The target was a bacterial protein containing a glutaredoxin domain, a fold known for thiol-disulfide exchange. The site lay where several loops met helices and strands, and the binder was a nanobody, numbered here sequentially along its chain. All structures and binding effects were computed, and none were measured.

Target sequence: MAETEIVTAEGCVHCENAKKYLNEKGISYTEKPFDKMTDTELGNLVDRLGQDFGNRVGFPIICNTKTNKCVIGNDPAGIDEVVKG

Starting nanobody: QVQLQESGGGLVQAGGSLRLSCAASGSILRKNNVGWYRQAPGKEREFVAGIVLRVLTEYADSVKGRFTISRDNAKNTVYLQMNSLKPEDTAVYYCAVVKDKLYIDLEDPDEDLFYWGQGTQVTVSS

A model of the two together, with the target as the first chain:
């Protein structure tokens, strides 16, 4: 089973909707609040995002820790692709 | 309400250097994406440099290699070091913080999604 992480921000409606979607699909995930992540963890996240990040900034960020694939935003099709591995 | 205060602007000859500062109350500059923008007379405000996700620095192509953005978390202050200044760098420079961690495009911002400082004038003479 692929390991799913969701990076969230305080007051983020799209983050809540994405968690709801993951819960409805029965997908286990680890929530990582952005404000509690270390600079090393954030640096690794930036590296994982690569070209998809560019100069775009937004939450949630949903990653598969096994494949290092990520999607930004509450995008059910993108979330499904990331989770599938 | 968020309060941002820019300082360090002034008149300088081409080739010179200036260091701009942006001070804010609280920890707003550590917790939020932050940037410097500039606006020359008769032109739209344009992105200069930013710090996103606390760790990633971004620069407009026109300033890469000459400008450096940095942050001092203990002082809740963000700096813009401007070297090798050109007359084309003449503008009012604004410090800006993204509201509420929303999705933004730094180079085409919806200005309503930012808190802005008052601006500081930088004038580069030839």
């Amino acid at each position: 089973m692929a390991e799913t992480e969701i990076v969230t921000a305080e007051g983020c409606v799209h983050c809540e909707n994405a968690k709801k979607y993951l819960n409805e699909k029965g997908i286990s995930y680890t929530e990582k609040p952005f404000d509690k992540m270390t600079d090393t963890e954030l640096g690794n996240l930036v590296d994982r995002l690569g070209q998809d990040f560019g100069n775009r900034v937004g939450f949630p960020i949903i990653c598969n820790t096994k494949t290092n694939k990520c999607v930004i935003g509450n995008d059910p099709a993108g979330i499904d692709e990331v989770v599938k591995g | 309400q968020v309060q941002l205060q820019e300082s360090g602007g002034g008149l300088v000859q081409a080739g010179g250097s200036l260091r701009l500062s942006c001070a804010a109350s609280g920890s707003i500059l550590r917790k939020n994406n932050v940037g410097w923008y500039r606006q020359a007379p008769g032109k739209e405000r344009e992105f200069v440099a930013g710090i996103v996700l606390r760790v990633l620095t971004e620069y407009a192509d026109s300033v890469k290699g000459r400008f450096t953005i940095s942050r001092d978390n203990a002082k809740n202050t963000v700096y813009l070091q401007m070297n090798s200044l050109k007359p084309e760098d003449t503008a009012v420079y604004y410090c800006a913080v993204v509201k509420d961690k929303l999705y933004i495009d730094l180079e085409d911002p919806d200005e309503d999604l930012f808190y802005w400082g008052q601006g500081t004038q930088v004038t580069v003479s030839s």

At the outset, the nanobody's CDR2 lay against the target's Phe34, Asp39, Leu42 and Val46, while CDR3 followed the target loop from Asn55 to Phe59. Each mutant was compared with the best design so far, the template.

Y103P/L106I, in CDR3, was predicted to bind better and became the template. The binder's Tyr103 had hydrogen-bonded to the target's Arg56. Proline gave up that bond but also reached the target's Gly58 and Ile72, while Ile106 only grazed the target's Asn55. Proline's ring may have helped by stiffening the loop.

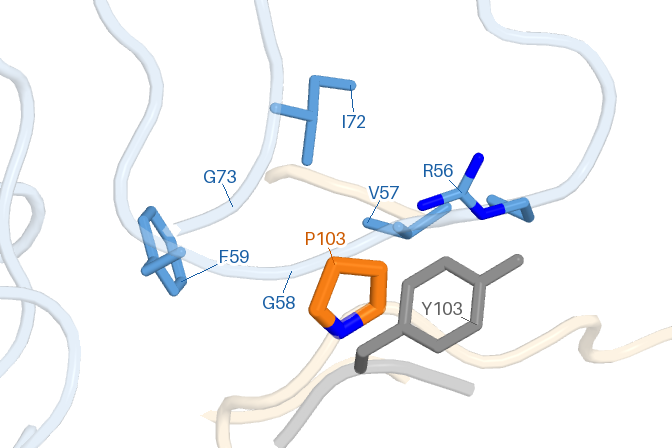
Y103P near the target's Arg56, Gly58 and Ile72, with the old side chain gray, the new one orange and target residues blue. Here and below, any dashes link polar atoms that lie close in one sampled model; some don't hold up in repeat predictions, and the text doesn't count them.

L56K/T57L, in CDR2, ranked higher and was carried forward. The binder's Lys56 kept leucine's contact with the target's Val46 but not Phe53, and position 57 had no stable contact either way. The gain may have been indirect, since the binder's Leu53, Ile104 and Ile106 added packing against the target's Leu45, Val57 and Asn55, respectively.

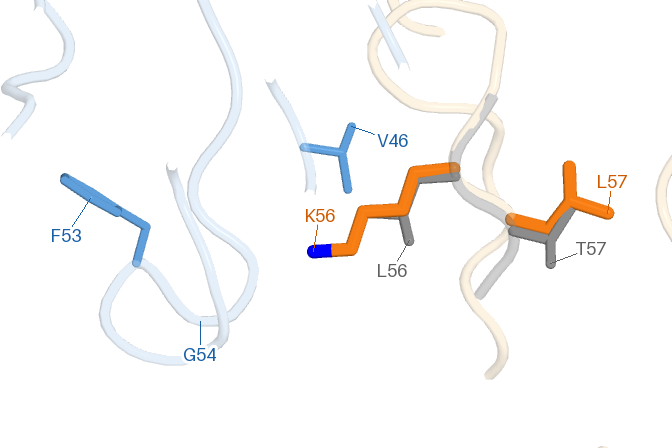
L56K/T57L with the target's Val46, Phe53 and Gly54.

P103V/D105L/E107D scored far below the template. Valine lost proline's packing on the target's Ile72 and Gly73, and the shorter Asp107 lost glutamate's hydrogen bond to the target's Asn55. The binder's Lys31 also lost a salt bridge to the target's Glu10. New packing between Leu105 and the target's Arg56 apparently could not compensate.

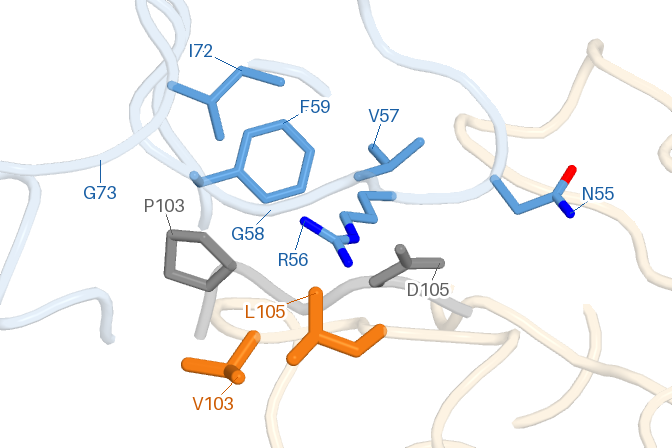
P103V and D105L along the target's Asn55 to Phe59, Ile72 and Gly73.

D100F/K101Y was predicted to be deleterious. The binder's Phe100 made new contacts with the target's Ala9 and Phe59, but Tyr101 lost lysine's backbone hydrogen bond to that same Phe59. Two added rings may have crowded CDR3 out of its backbone pairing.

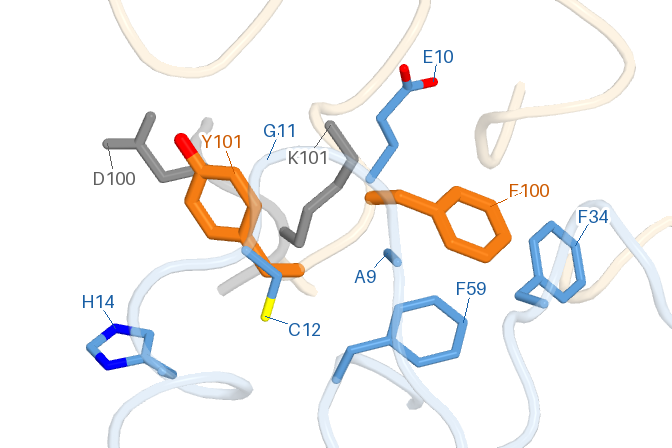
D100F/K101Y beside the target's Ala9, Cys12, His14 and Phe59.

R54K/I104R ranked far lower. The binder's Arg54 had formed a salt bridge with the target's Asp39 and hydrogen bonds to the backbone of Phe34 and Met37, while Ile104 had packed and paired backbones with the target's Val57. The mutant could not be placed reliably on the target, so its contacts offered no explanation.

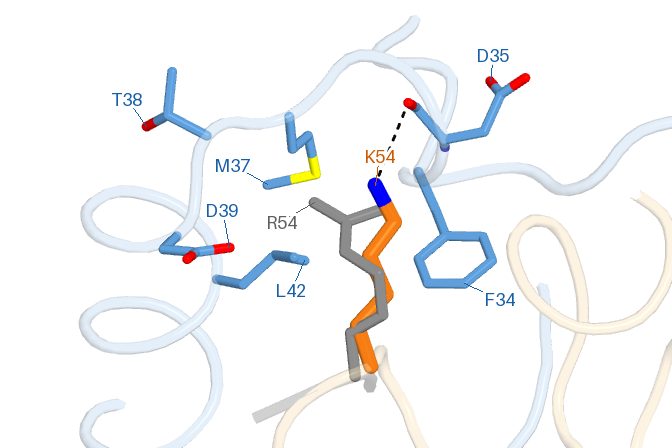
R54K with the target's Phe34, Met37 and Asp39.

L53Y/E107W was predicted to bind worse. The binder's Leu53 had sat among the target's Phe34, Leu45, Val46, Phe59 and Ile61. Tyrosine reached further and hydrogen-bonded to the target's Gly58 backbone, but lost Leu45 and perhaps fitted this greasy pocket less well. Trp107, meanwhile, lost the hydrogen bond to the target's Asn55.

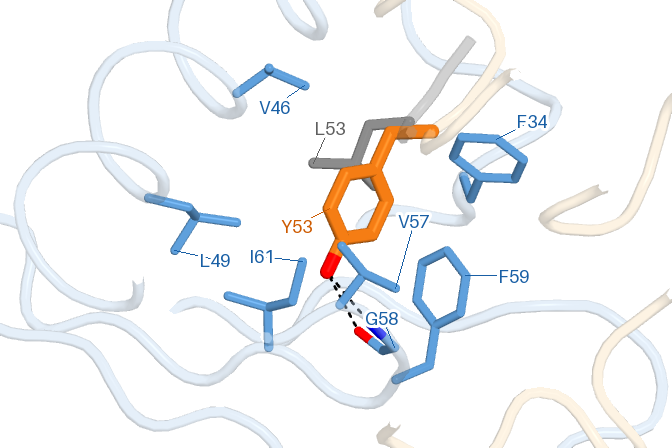
L53Y among the target's Phe34, Val46, Gly58, Phe59 and Ile61.

R30G/D100S was predicted to be neutral, and the template stayed. In CDR1, Arg30 had only brushed the target's Phe34 and Asp35, and neither new residue held a lasting contact. The salt bridge from the binder's Lys31 to the target's Glu10 disappeared too, suggesting it was dispensable here.

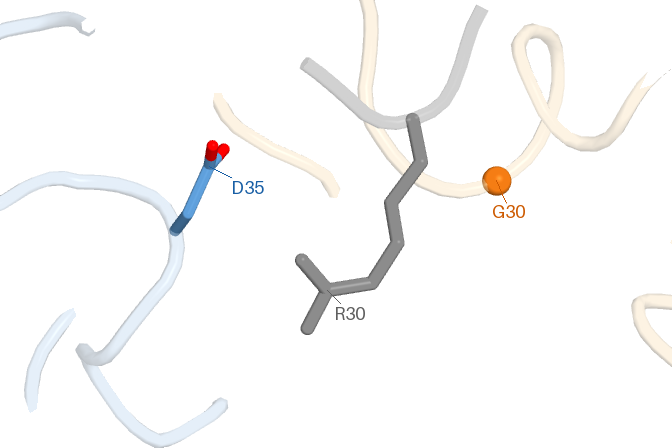
R30G near the target's Asp35.

I28T/L102G scored above the template and replaced it. Position 28 made no stable contact before or after, and Gly102 gave up most of leucine's packing on the target's His14. The binder's Asp100 now hydrogen-bonded to that histidine, and Pro103 regained contact with the target's Arg56. Removing a side chain may have let CDR3 settle closer.

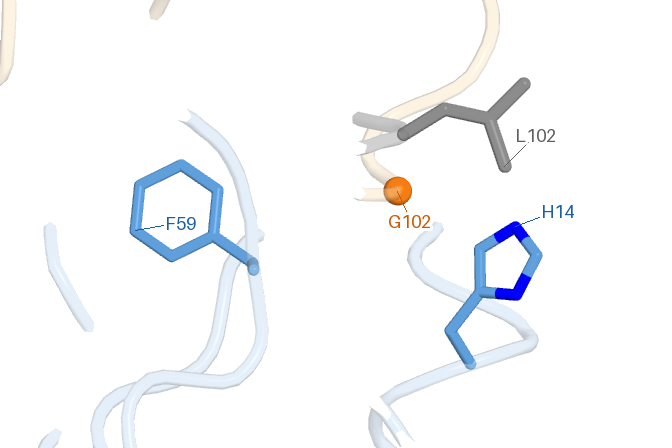
L102G beside the target's His14 and Phe59.

V52M/R54Y was predicted to be strongly deleterious. Methionine touched the target's Val57 as valine had. Tyrosine kept arginine's packing on the target's Phe34 and Leu42 but lost the bonds to Met37 and Asp39, and the binder's Val55 also left Asp39. An aromatic ring may have suited this acidic edge poorly.

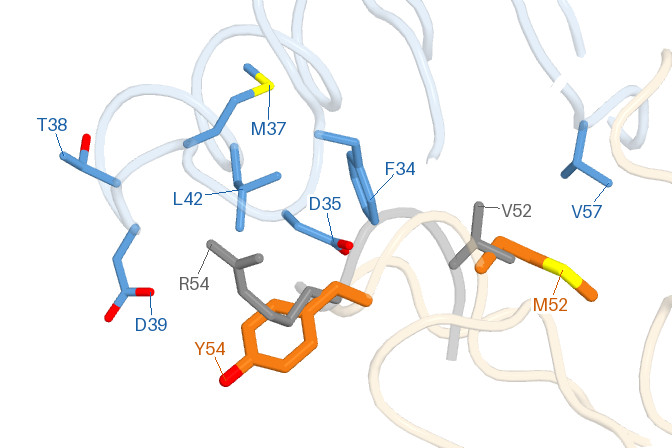
V52M/R54Y with the target's Phe34, Asp39, Leu42 and Val57.

R54Q/I104L ranked lower. Leu104 preserved both the packing and the backbone bond with the target's Val57. Gln54 lost arginine's links to the target's Met37 and Asp39, a plausible cost when little was gained elsewhere.

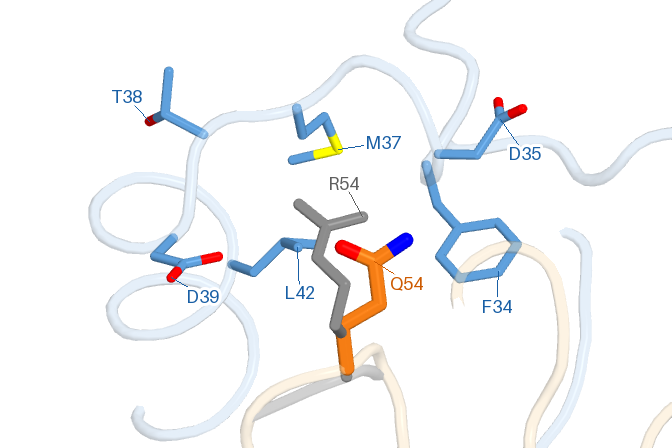
R54Q with the target's Phe34, Met37, Asp39 and Leu42.

R30K/D100L/E107S was predicted to bind much worse. The binder's Lys30 made no stable contact, Leu100 lost the hydrogen bond to the target's His14, and Ser107 lost the one to the target's Asn55. Leucine could not hydrogen-bond through its side chain, and serine was probably too short.

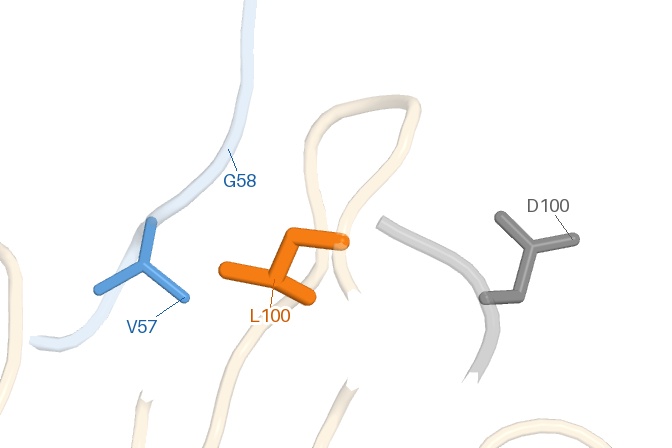
D100L near the target's Val57 and Gly58, with the old binder laid onto the new pose.

R54Q/K56P scored far below the template. Glutamine again lacked arginine's polar bonds, but now Pro56 also left the target's Val46, and the binder's Val55 came away from the target's Asp39 and Leu42. The steeper fall than with R54Q/I104L suggested that proline had distorted CDR2.

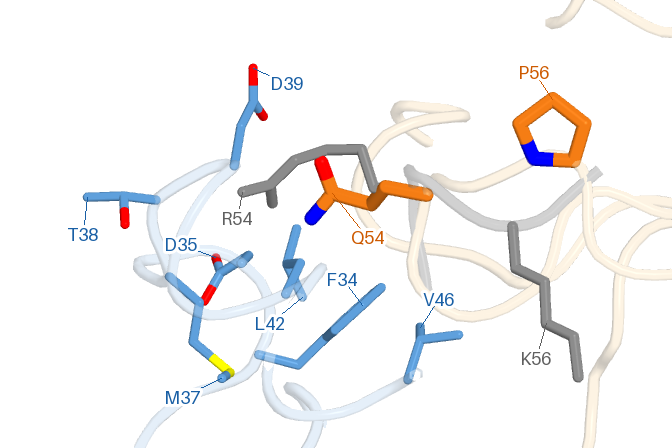
R54Q/K56P with the target's Asp39, Leu42 and Val46.

R54N/K101N/E107N was predicted to be beneficial and became the template. Asn54 touched only the target's Phe34, so the salt bridge to Asp39 was evidently not essential. Asn101 kept the backbone pairing with the target's Phe59 and added a hydrogen bond to the Glu10 backbone, while Asn107 preserved the bond to the target's Asn55. The new bond may have helped, though Asp100 lost its own to the target's His14, and no mutation was tried alone.

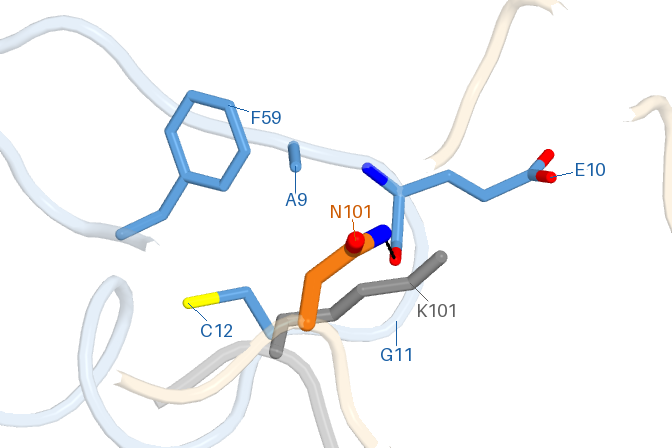
K101N beside the target's Ala9, Glu10, Cys12 and Phe59.

N33Q/N101I ranked far lower. Gln33, in CDR1, packed against the target's Phe59, which asparagine had only skimmed. Ile101 kept the backbone pairing but had no side-chain donor for the target's Glu10 backbone, consistent with a preference for a small polar residue there.

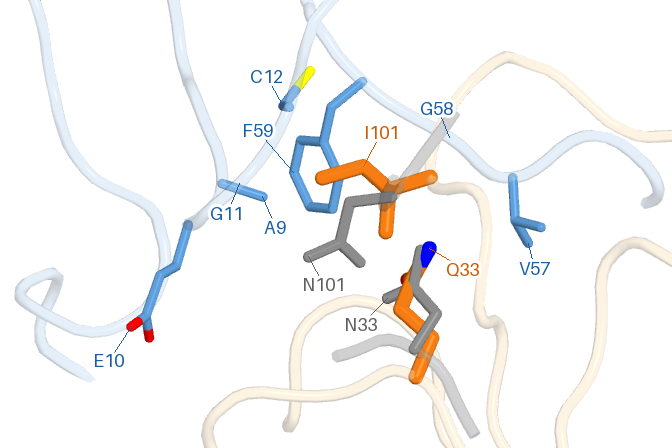
N33Q/N101I with the target's Ala9, Glu10, Cys12 and Phe59.

K31F/L53V/P103E was predicted to bind far worse. It replaced the lysine paired with the target's Glu10, shrank the leucine in the hydrophobic pocket, and put a charge where proline had met the target's His14, Arg56 and Gly73. No trustworthy complex emerged, so the causes could not be separated.

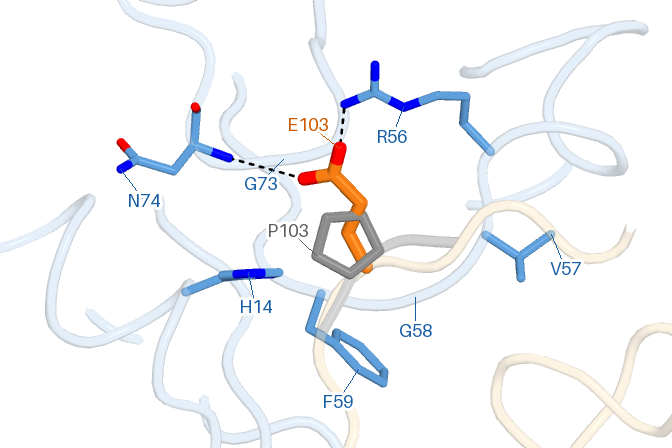
P103E near the target's His14, Arg56 and Gly73.

N54R/K56L/D100F scored below the template. Arg54 recovered its salt bridge with the target's Asp39 and its bonds to the Phe34 and Met37 backbones. Leu56 touched the target's Val46 as lysine had, and Phe100, like aspartate, merely grazed the target near Cys12. The contacts did not explain the decline.

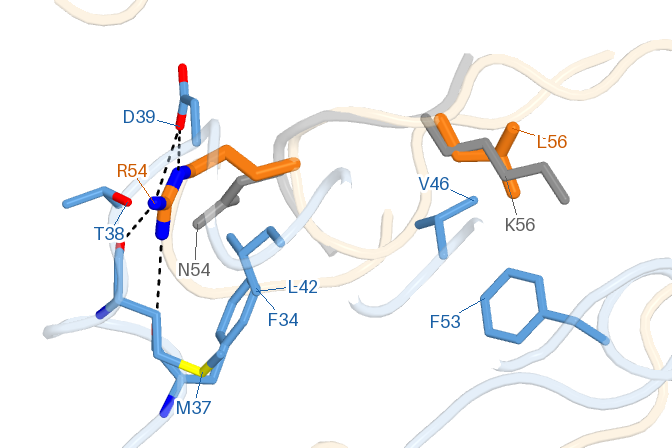
N54R and K56L with the target's Phe34, Met37, Asp39 and Val46.

The best design overall carried I28T/R54N/L56K/T57L/K101N/L102G/Y103P/L106I/E107N. It ranked far higher than the starting nanobody, and its interface was modelled with confidence.

Final nanobody: QVQLQESGGGLVQAGGSLRLSCAASGSTLRKNNVGWYRQAPGKEREFVAGIVLNVKLEYADSVKGRFTISRDNAKNTVYLQMNSLKPEDTAVYYCAVVKDNGPIDINDPDEDLFYWGQGTQVTVSS

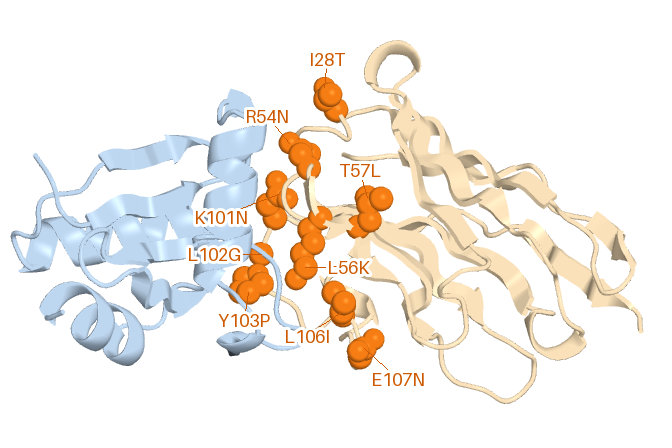
The final complex, with the target pale blue, the binder pale orange and side chains that differ from the start as orange spheres.

Because mutations always came in groups, the lessons for single positions remained inferences. In CDR2, the predictions favored Leu53 in the target's pocket of Leu45, Val46, Phe59 and Ile61, flanked by small hydrophobic Val52 and Val55, with Lys56 against the target's Val46. Position 54 accepted arginine or asparagine, depending on the accompanying mutations.

In CDR3, they favored backbone pairing of the binder's Asn101, Ile104 and Ile106 with the target's Phe59, Val57 and Asn55, respectively. They also favored a small hydrogen-bond donor at 101 facing the target's Glu10, glycine and proline at 102 and 103, and asparagine or glutamate at 107 to bond with the target's Asn55. They disfavored mutants with bulky hydrophobic residues at 100 or 101, proline at 56, arginine at 104, or replacements for Leu53 or Pro103. On this target, extra contacts alone did not ensure better predicted binding.